# Recognizing a Helical Surface on a Bacillota Hydrolase

A surface that mixes small nonpolar side chains with exposed charges poses a double problem: a binder must cover the former without stranding the latter away from water. Here that surface was a largely helical patch on a gamma-glutamyl-gamma-aminobutyrate hydrolase family protein from Bacillota, and the binder was a nanobody. All structures and outcomes were model predictions, and experiments might show otherwise.

Target sequence: MKPIIAITPNLDEELATLKHAYADCVVKAGGIPVMIPFGISENDIAQLAGLADGLLLSGGADVDPSSFGESPHRELGRVTPERDRVEFGLTREFVKRDKPIFAICRGIQVLNAALGGSLYQDIASQCPGSHQHTQKASRSHLSHTVAVEEGSLLHRIAGTGEFKVNSFHHQSIKRPAPGLRITAKSADGIVEALEGESHSFTLGVQWHPEDTAAADDVSRSLFEAFVASCRKSGKSS

Starting nanobody: QLQLVESGGGLVQAGGSMRLSCAASRNIKRYEMGWHRQAPGKQRELVAKILYDFTDYADSVKGRFTISRDNTKNTVYLQMNSLKVEDTAVYYCAAYEIWTGKTYWGQGTQVTVSS

Modelled complex:
């Protein structure tokens, strides 16, 4: 049976929205995408985590800095506390159950914050010497290189220690959460990937592989490996 | 066109071991590689498959057979231990290209398990 992949959407006032590319990549990789709405209770979140085979944390706006003990930086963008609440709950439940998590852009930041890590709220003002991380080129352009730790999950999926990615973020990982490990950085030292140290599959990436998967082998490999990791657990749930 | 060539088949006594190899004409990293078998008068069945580090096996071979891959050699292996007469079949290597849904097949190699 195909694995059921829970995908968190954006919350834009009264609308839960999801870019089509997220669902398309899950379908092409052999999974069934299911969008998780908001306004659900902690018990509902736990029950959904029991039913789904994997969690895909999608991109979006900024994480509320109160979740990592900080006051808002003046460059903080829009925050969506209800989205944070649902995604933090789902993240914790999936980690507890050792179910696969793939986290994209905002998703890597949610993964980190939910598990006790922290973020730079604005790269430009908080990380001197940083390069451009909100590219002006099209979303499909692979603008900069990431260096990947040898032997990491990401390295095994990509088949190389170095490759180019797109970039559309002004925040980044500051302190990785306990149990998460940094496995990729850009040349300016900005964190580009996190992995779970003792999890079967927990991977966060700071770029947008859903926007490059049509033409980029590494981007497709990420979705293929994620969905494959969900299949070995999916029949018992 | 991806081409697949199996080798390592032959005659083996029950309880014995054998290793099949499948050489691919190009890189296999992004293919779900698998072994299927067809006994005389039966339909072809999945034996084992591998994608990245994730494996799956038919119930009839769990604990006896191991699929593995070496991407640097573009080669997939099937280690078959504790062989039984009912394992007698033609074994086929398959490559499934997930993003397109296309499947490529080898020509097969005969495995005969004698009592």
């Amino acid at each position: 049976m195909k694995p059921i992949i829970a995908i968190t959407p954006n919350l834009d006032e009264e609308l839960a929205t999801l870019k089509h590319a997220y669902a398309d990549c899950v379908v092409k990789a052999g999974g069934i995408p299911v969008m998780i709405p908001f306004g659900i209770s902690e018990n509902d979140i736990a029950q959904l985590a029991g039913l789904a085979d994997g969690l895909l944390l999608s991109g979006g706006a900024d994480v509320d800095p109160s979740s990592f003990g900080e006051s808002p930086h003046r460059e903080l963008g829009r925050v969506t506390p209800e989205r944070d609440r649902v995604e933090f709950g789902l993240t914790r439940e999936f980690v507890k159950r050792d179910k696969p998590i793939f986290a994209i852009c905002r998703g890597i930041q949610v993964l980190n914050a939910a598990l006790g890590g922290s973020l730079y709220q604005d790269i430009a003002s908080q990380c001197p010497g940083s390069h451009q991380h909100t590219q002006k080129a099209s979303r499909s352009h692979l603008s900069h290189t990431v260096a990947v730790e040898e032997g990491s999950l990401l390295h095994r999926i990509a088949g190389t220690g170095e490759f180019k990615v797109n970039s559309f973020h002004h925040q980044s990982i500051k302190r990785p959460a306990p149990g998460l490990r940094i496995t990729a950085k850009s040349a300016d030292g900005i964190v580009e990937a996190l992995e779970g140290e003792s999890h079967s599959f927990t991977l966060g990436v700071q770029w947008h592989p859903e926007d490059t998967a049509a033409a980029d082998d590494v981007s497709r490999s990420l979705f293929e490996a994620f969905v494959a990791s969900c299949r070995k657990s999916g029949k018992s749930s | 066109q991806l081409q697949l060539v199996e080798s390592g088949g032959g005659l083996v006594q029950a309880g014995g071991s054998m290793r099949l190899s499948c050489a691919a004409s190009r890189n296999i990293k992004r293919y779900e590689m698998g072994w299927h078998r067809q006994a005389p008068g039966k339909q072809r069945e999945l034996v084992a498959k591998i994608l990245y580090d994730f494996t799956d096996y038919a119930d009839s071979v769990k604990g006896r057979f191991t699929i593995s891959r070496d991407n640097t050699k573009n080669t997939v292996y099937l280690q078959m231990n504790s062989l039984k007469v009912e394992d007698t079949a033609v074994y086929y290597c398959a490559a499934y290209e997930i993003w397109t849904g296309k499947t490529y097949w080898g020509q097969g190699t005969q495995v005969t398990v004698s009592s």

Numbering runs sequentially along each chain, following no antibody scheme. Each design was made from the reference, the best design up to that point.

## 1. R30→K and W99→G

The pair R30→K and W99→G was predicted to underperform the starting reference. In the binder's CDR1, R30 had formed salt bridges with target D217 and E224, while W99 in CDR3 lay against target C25, K28, A29, F223 and their neighbours. The variant could not be placed reliably. Losing the broad indole ring was a plausible cause, though neither substitution was tested alone.

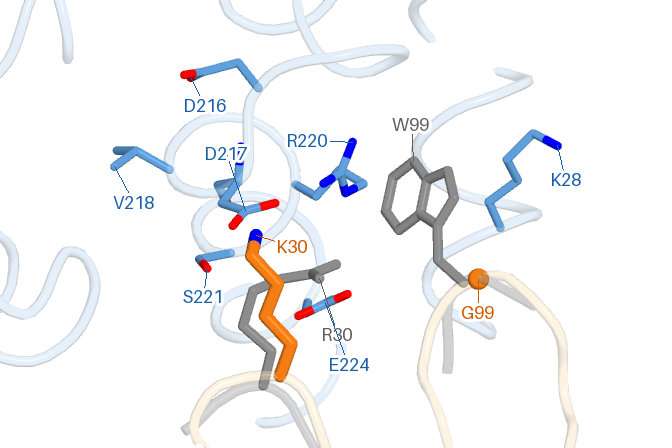
R30→K and W99→G on the reference pose near target K28, D217 and E224, with old side chains gray, new ones orange and target residues blue. These views use one predicted model apiece and draw its polar contacts as dashes; the text goes by what most predictions agree on, which may be fewer bonds.

## 2. K29→H

The K29→H variant was predicted to bind far better and became the reference. The CDR1 lysine had hydrogen-bonded to target S221 and the I157 backbone. Histidine kept the backbone bond and settled against target A158 and G159, suggesting that a compact ring suited this helix end better than a flexible cation.

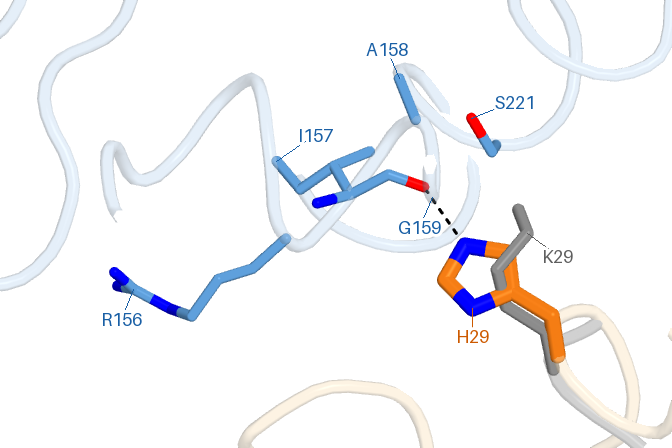
K29→H beside target I157, A158, G159 and S221.

## 3. D53→E

Per the model, binding after D53→E moved neither clearly up nor down, and the reference stayed. Either acid at this CDR2 position formed a salt bridge with target R156, although glutamate gave up the accompanying packing. The charge pair apparently tolerated an extra methylene.

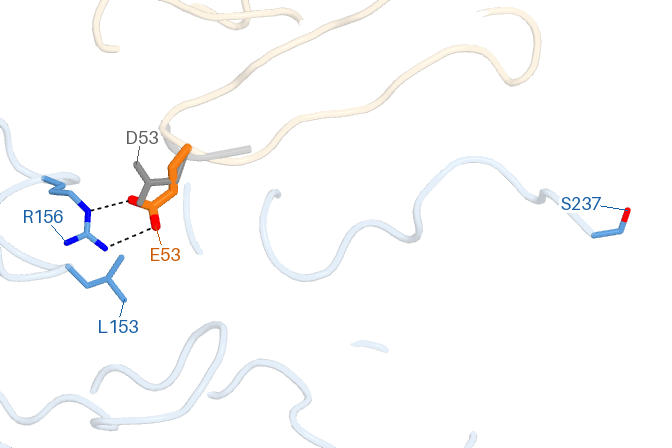
D53→E near target L153 and R156.

## 4. R30→Y and Y52→N

Together, R30→Y and Y52→N fell far below the reference in predicted binding. Binder Y52 had rested on target I157, S221, E224 and A225, hydrogen-bonding to E224. Without that ring and the R30 salt bridges, the nanobody docked differently, with Y30 on target P178 and N52 bonded to the target's G116 backbone.

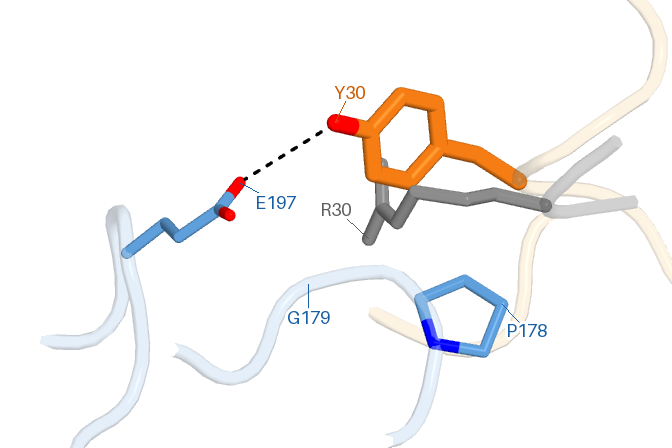
R30→Y near target P178, G179 and E197, with the reference binder laid onto the variant's pose.

## 5. Y52→R and F54→Y

For the variant with Y52→R and F54→Y, computed binding was far worse, and no dependable pose emerged. Binder F54 had covered target A225, A228 and S229, next to Y52. Adding a charge and a hydroxyl over this largely nonpolar patch may have made burial too costly.

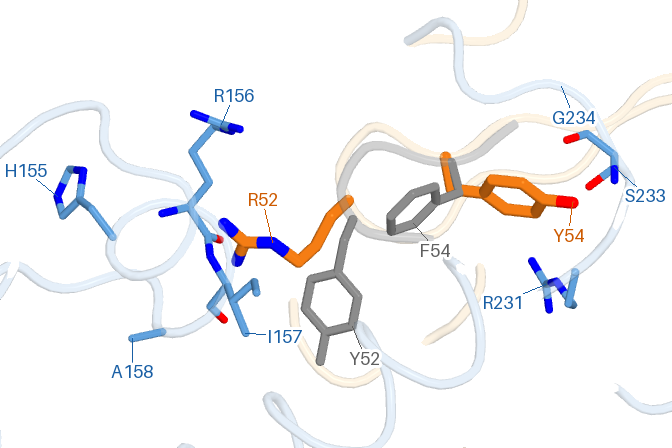
Y52→R and F54→Y on the reference pose near target R156, I157 and R231.

## 6. R30→H, E32→Q and D56→L

After R30→H, E32→Q and D56→L, modelled binding dropped sharply. Binder H30 hydrogen-bonded to target S221 but lacked arginine's salt bridges, and Q32 lost glutamate's bridge to target R231. Binder D56 had only grazed target S233, and leucine found no lasting partner. The missing charge pairs offered the likeliest explanation.

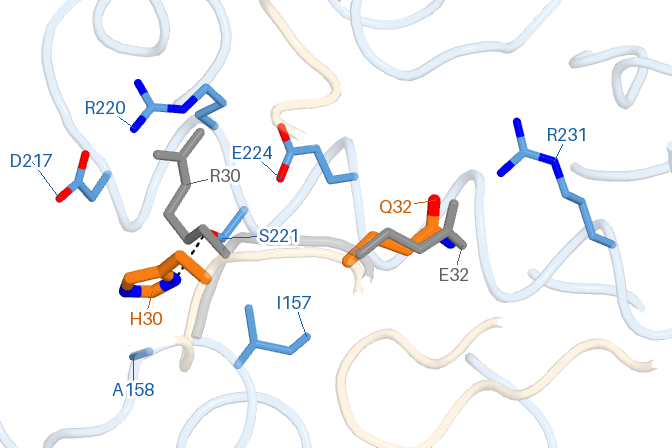
R30→H and E32→Q near target D217, S221, E224 and R231.

## 7. Y52→F and D53→E

The combination of Y52→F and D53→E was predicted to outperform the reference and replaced it. Binder F52 lost contact with target E224 but stayed on I157, S221 and A225, while E53 kept the bridge to target R156. Binder R30 exchanged its bridge to target D217 for hydrogen bonds to S221 and the I157 and A158 backbones, leaving the like-charged target R220. Since D53→E alone had changed little, removing the hydroxyl probably mattered more.

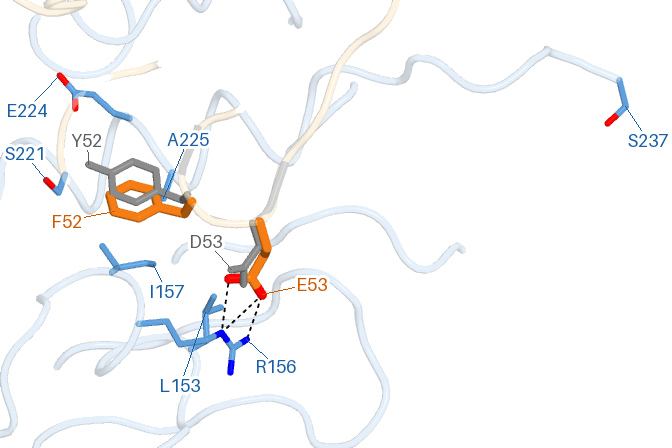
Y52→F and D53→E near target R156, I157, S221 and E224.

## 8. R30→H, E53→W and W99→Q

With R30→H, E53→W and W99→Q, the nanobody was expected to bind worse. In a shifted pose, H30 hydrogen-bonded to target D217 and E224, and W53 traded a salt bridge for packing against target L153, R156, I157 and F201. Binder Q99 reached only target K28 and R220. The new contacts seemingly could not repay those surrendered.

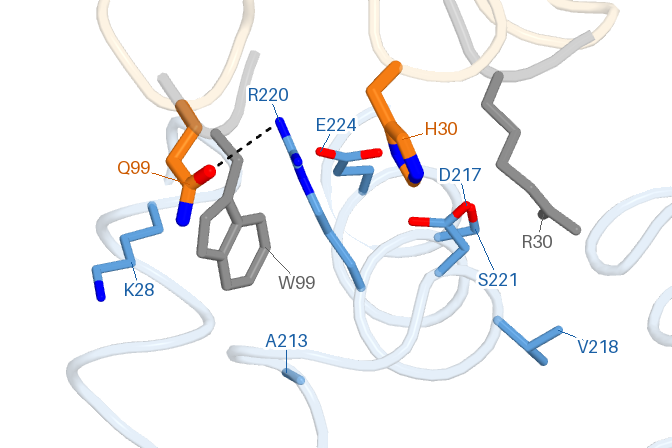
R30→H and W99→Q near target K28, D217, R220 and E224.

## 9. H29→R, R30→M and F54→L

Following H29→R, R30→M and F54→L, predicted binding moved steeply downward, with no trustworthy pose. Binder H29 and R30 had gripped the target backbone from R156 to A158, and F54 had met target F201. Methionine lacked arginine's hydrogen-bond donors and leucine lacked an aromatic face, but the individual costs remained unresolved.

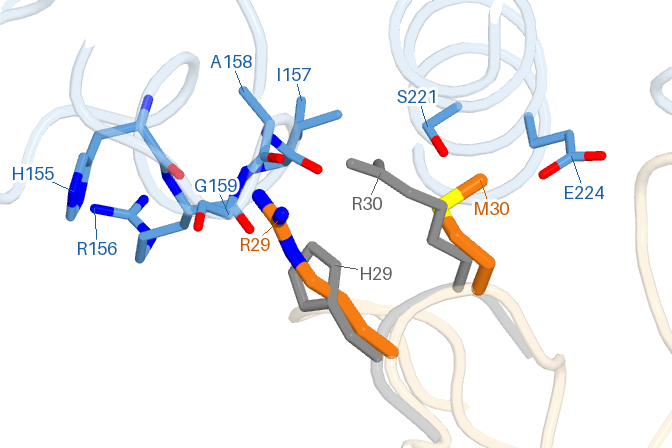
H29→R and R30→M on the reference pose near target I157, A158 and G159.

## 10. H29→K, R30→K and W99→Q

The set H29→K, R30→K and W99→Q greatly underperformed the reference in the model, and its placement was uncertain. It reversed the favorable histidine substitution and again removed the binder's indole from target C25 and F223. Positive charge in CDR1 was apparently not enough to hold the interface.

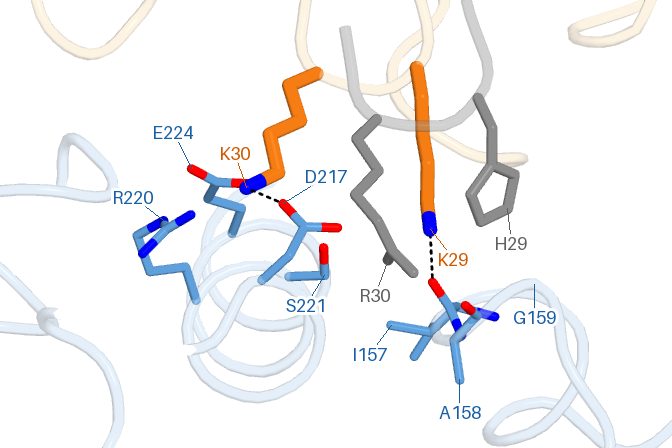
H29→K and R30→K near target I157, A158, D217 and S221.

## 11. R30→S, K49→W and E53→V

The variant carrying R30→S, K49→W and E53→V was predicted to bind worse. Binder W49 lay against target R231, removing a like-charge encounter. However, S30 merely brushed target S221 and E224, and V53 touched target R156 without pairing with its charge. The lost polar bonds probably outweighed any relief.

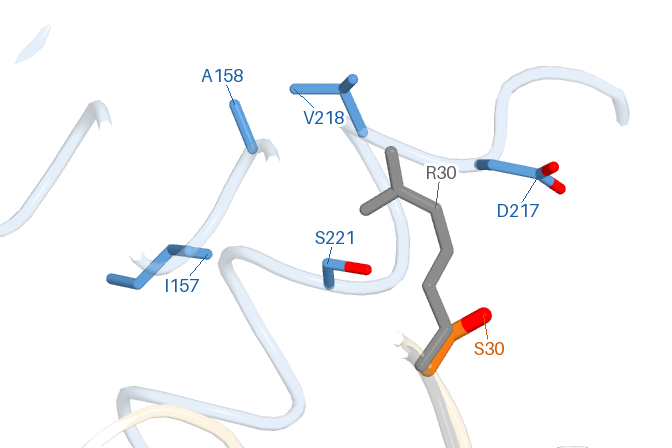
R30→S near target I157, A158, D217 and S221.

## 12. F52→L and F54→Q

Per the model, binding after F52→L and F54→Q fell a long way, leaving no well-defined pose. The binder's rings had jointly covered target I157, F201, A225 and A228. A smaller aliphatic group and a polar amide presumably made a poorer cover for this nonpolar stretch.

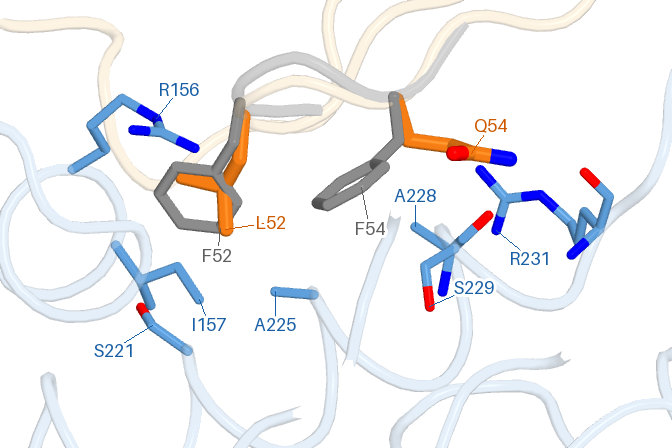
F52→L and F54→Q on the reference pose near target I157, A225 and A228.

## 13. T55→P, E97→K and I98→V

The set T55→P, E97→K and I98→V surpassed the reference in predicted binding and was carried forward. Binder V98 met target A29 and E224 as isoleucine had, while positions 55 and 97 had no stable target contact before or after. The binder's W99 gained a backbone hydrogen bond to target E224 and lost contact with target A29. A small CDR3 adjustment may have helped, but no single substitution could be credited.

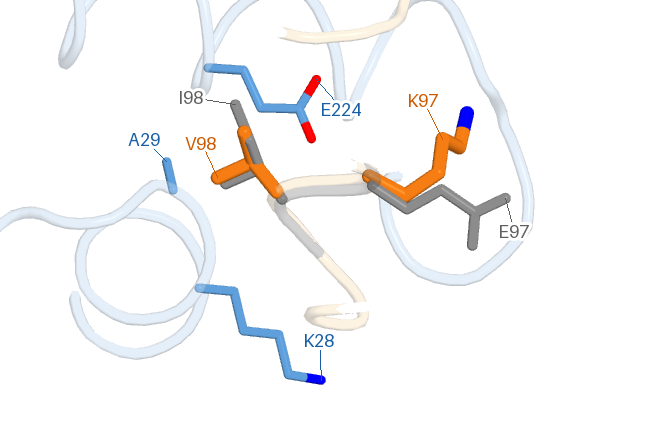
E97→K and I98→V with target K28, A29 and E224.

## 14. Y31→L, Y96→R and K102→Q

For the variant with Y31→L, Y96→R and K102→Q, computed binding was better, making it the reference. None of these binder positions steadily touched the target in either form. Binder W99 regained its contact with target A29, but the contacts did not otherwise explain the gain.

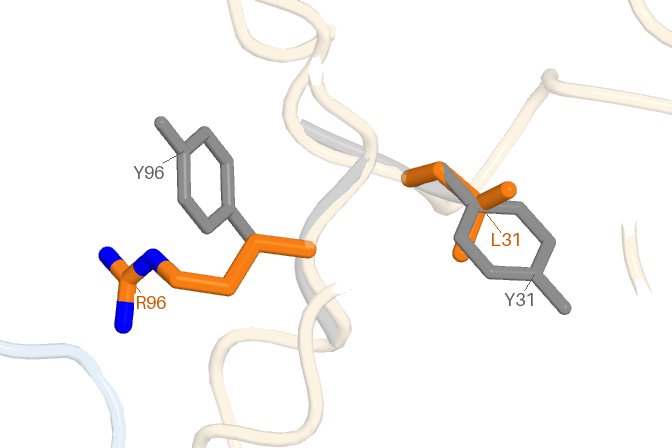
Y31→L and Y96→R, with no target residue near enough to draw.

## 15. R30→Y

Modelled binding after R30→Y moved downward, and the reference was retained. Tyrosine lay against target D217 and S221 and kept the hydrogen bond to the A158 backbone, but lost those to S221 and the I157 backbone. A lone hydroxyl apparently could not replace the branched donor group of arginine.

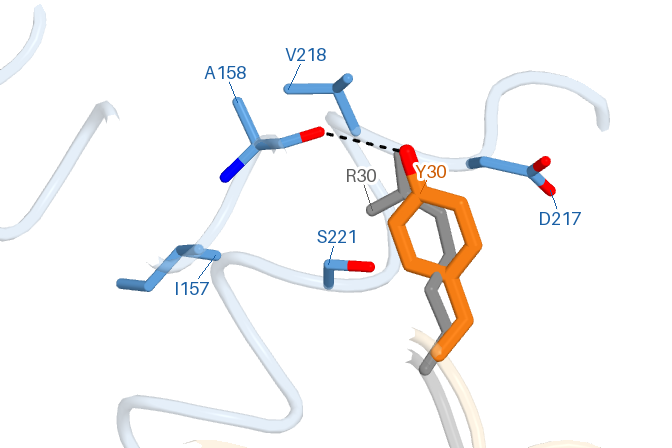
R30→Y near target I157, A158, D217 and S221.

## What the predictions favored

Design 14 was the best overall, with predicted binding far better than the start. It carried K29→H, Y31→L, Y52→F, D53→E, T55→P, Y96→R, E97→K, I98→V and K102→Q.

Final nanobody: QLQLVESGGGLVQAGGSMRLSCAASRNIHRLEMGWHRQAPGKQRELVAKILFEFPDYADSVKGRFTISRDNTKNTVYLQMNSLKVEDTAVYYCAARKVWTGQTYWGQGTQVTVSS

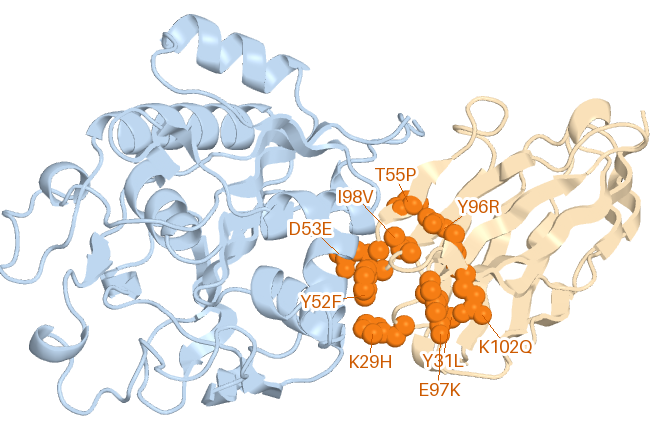
The final complex, with the target pale blue, the binder pale orange and side chains differing from the start as orange spheres.

In the binder's CDR1, the predictions favored side chains that hydrogen-bonded to the target backbone around I157 and A158: histidine at 29 and arginine at 30, each supported by a single substitution. Over the nonpolar surface they favored aromatic rings, with F52 and F54 around target A225 and W99 against target C25 and F223, although that evidence came from combined substitutions. Binder L51 and V98 added aliphatic packing, while E32 and either acid at 53 paired with target R231 and R156, respectively.

The changes to avoid were replacing binder R30, even with lysine, shrinking W99, and placing nonaromatic or more polar side chains at 52 and 54. Designs that removed the acid at 32 or 53 also fared worse, always alongside other changes. The favored binder offered this target an aromatic core bordered by hydrogen-bond donors and complementary charges.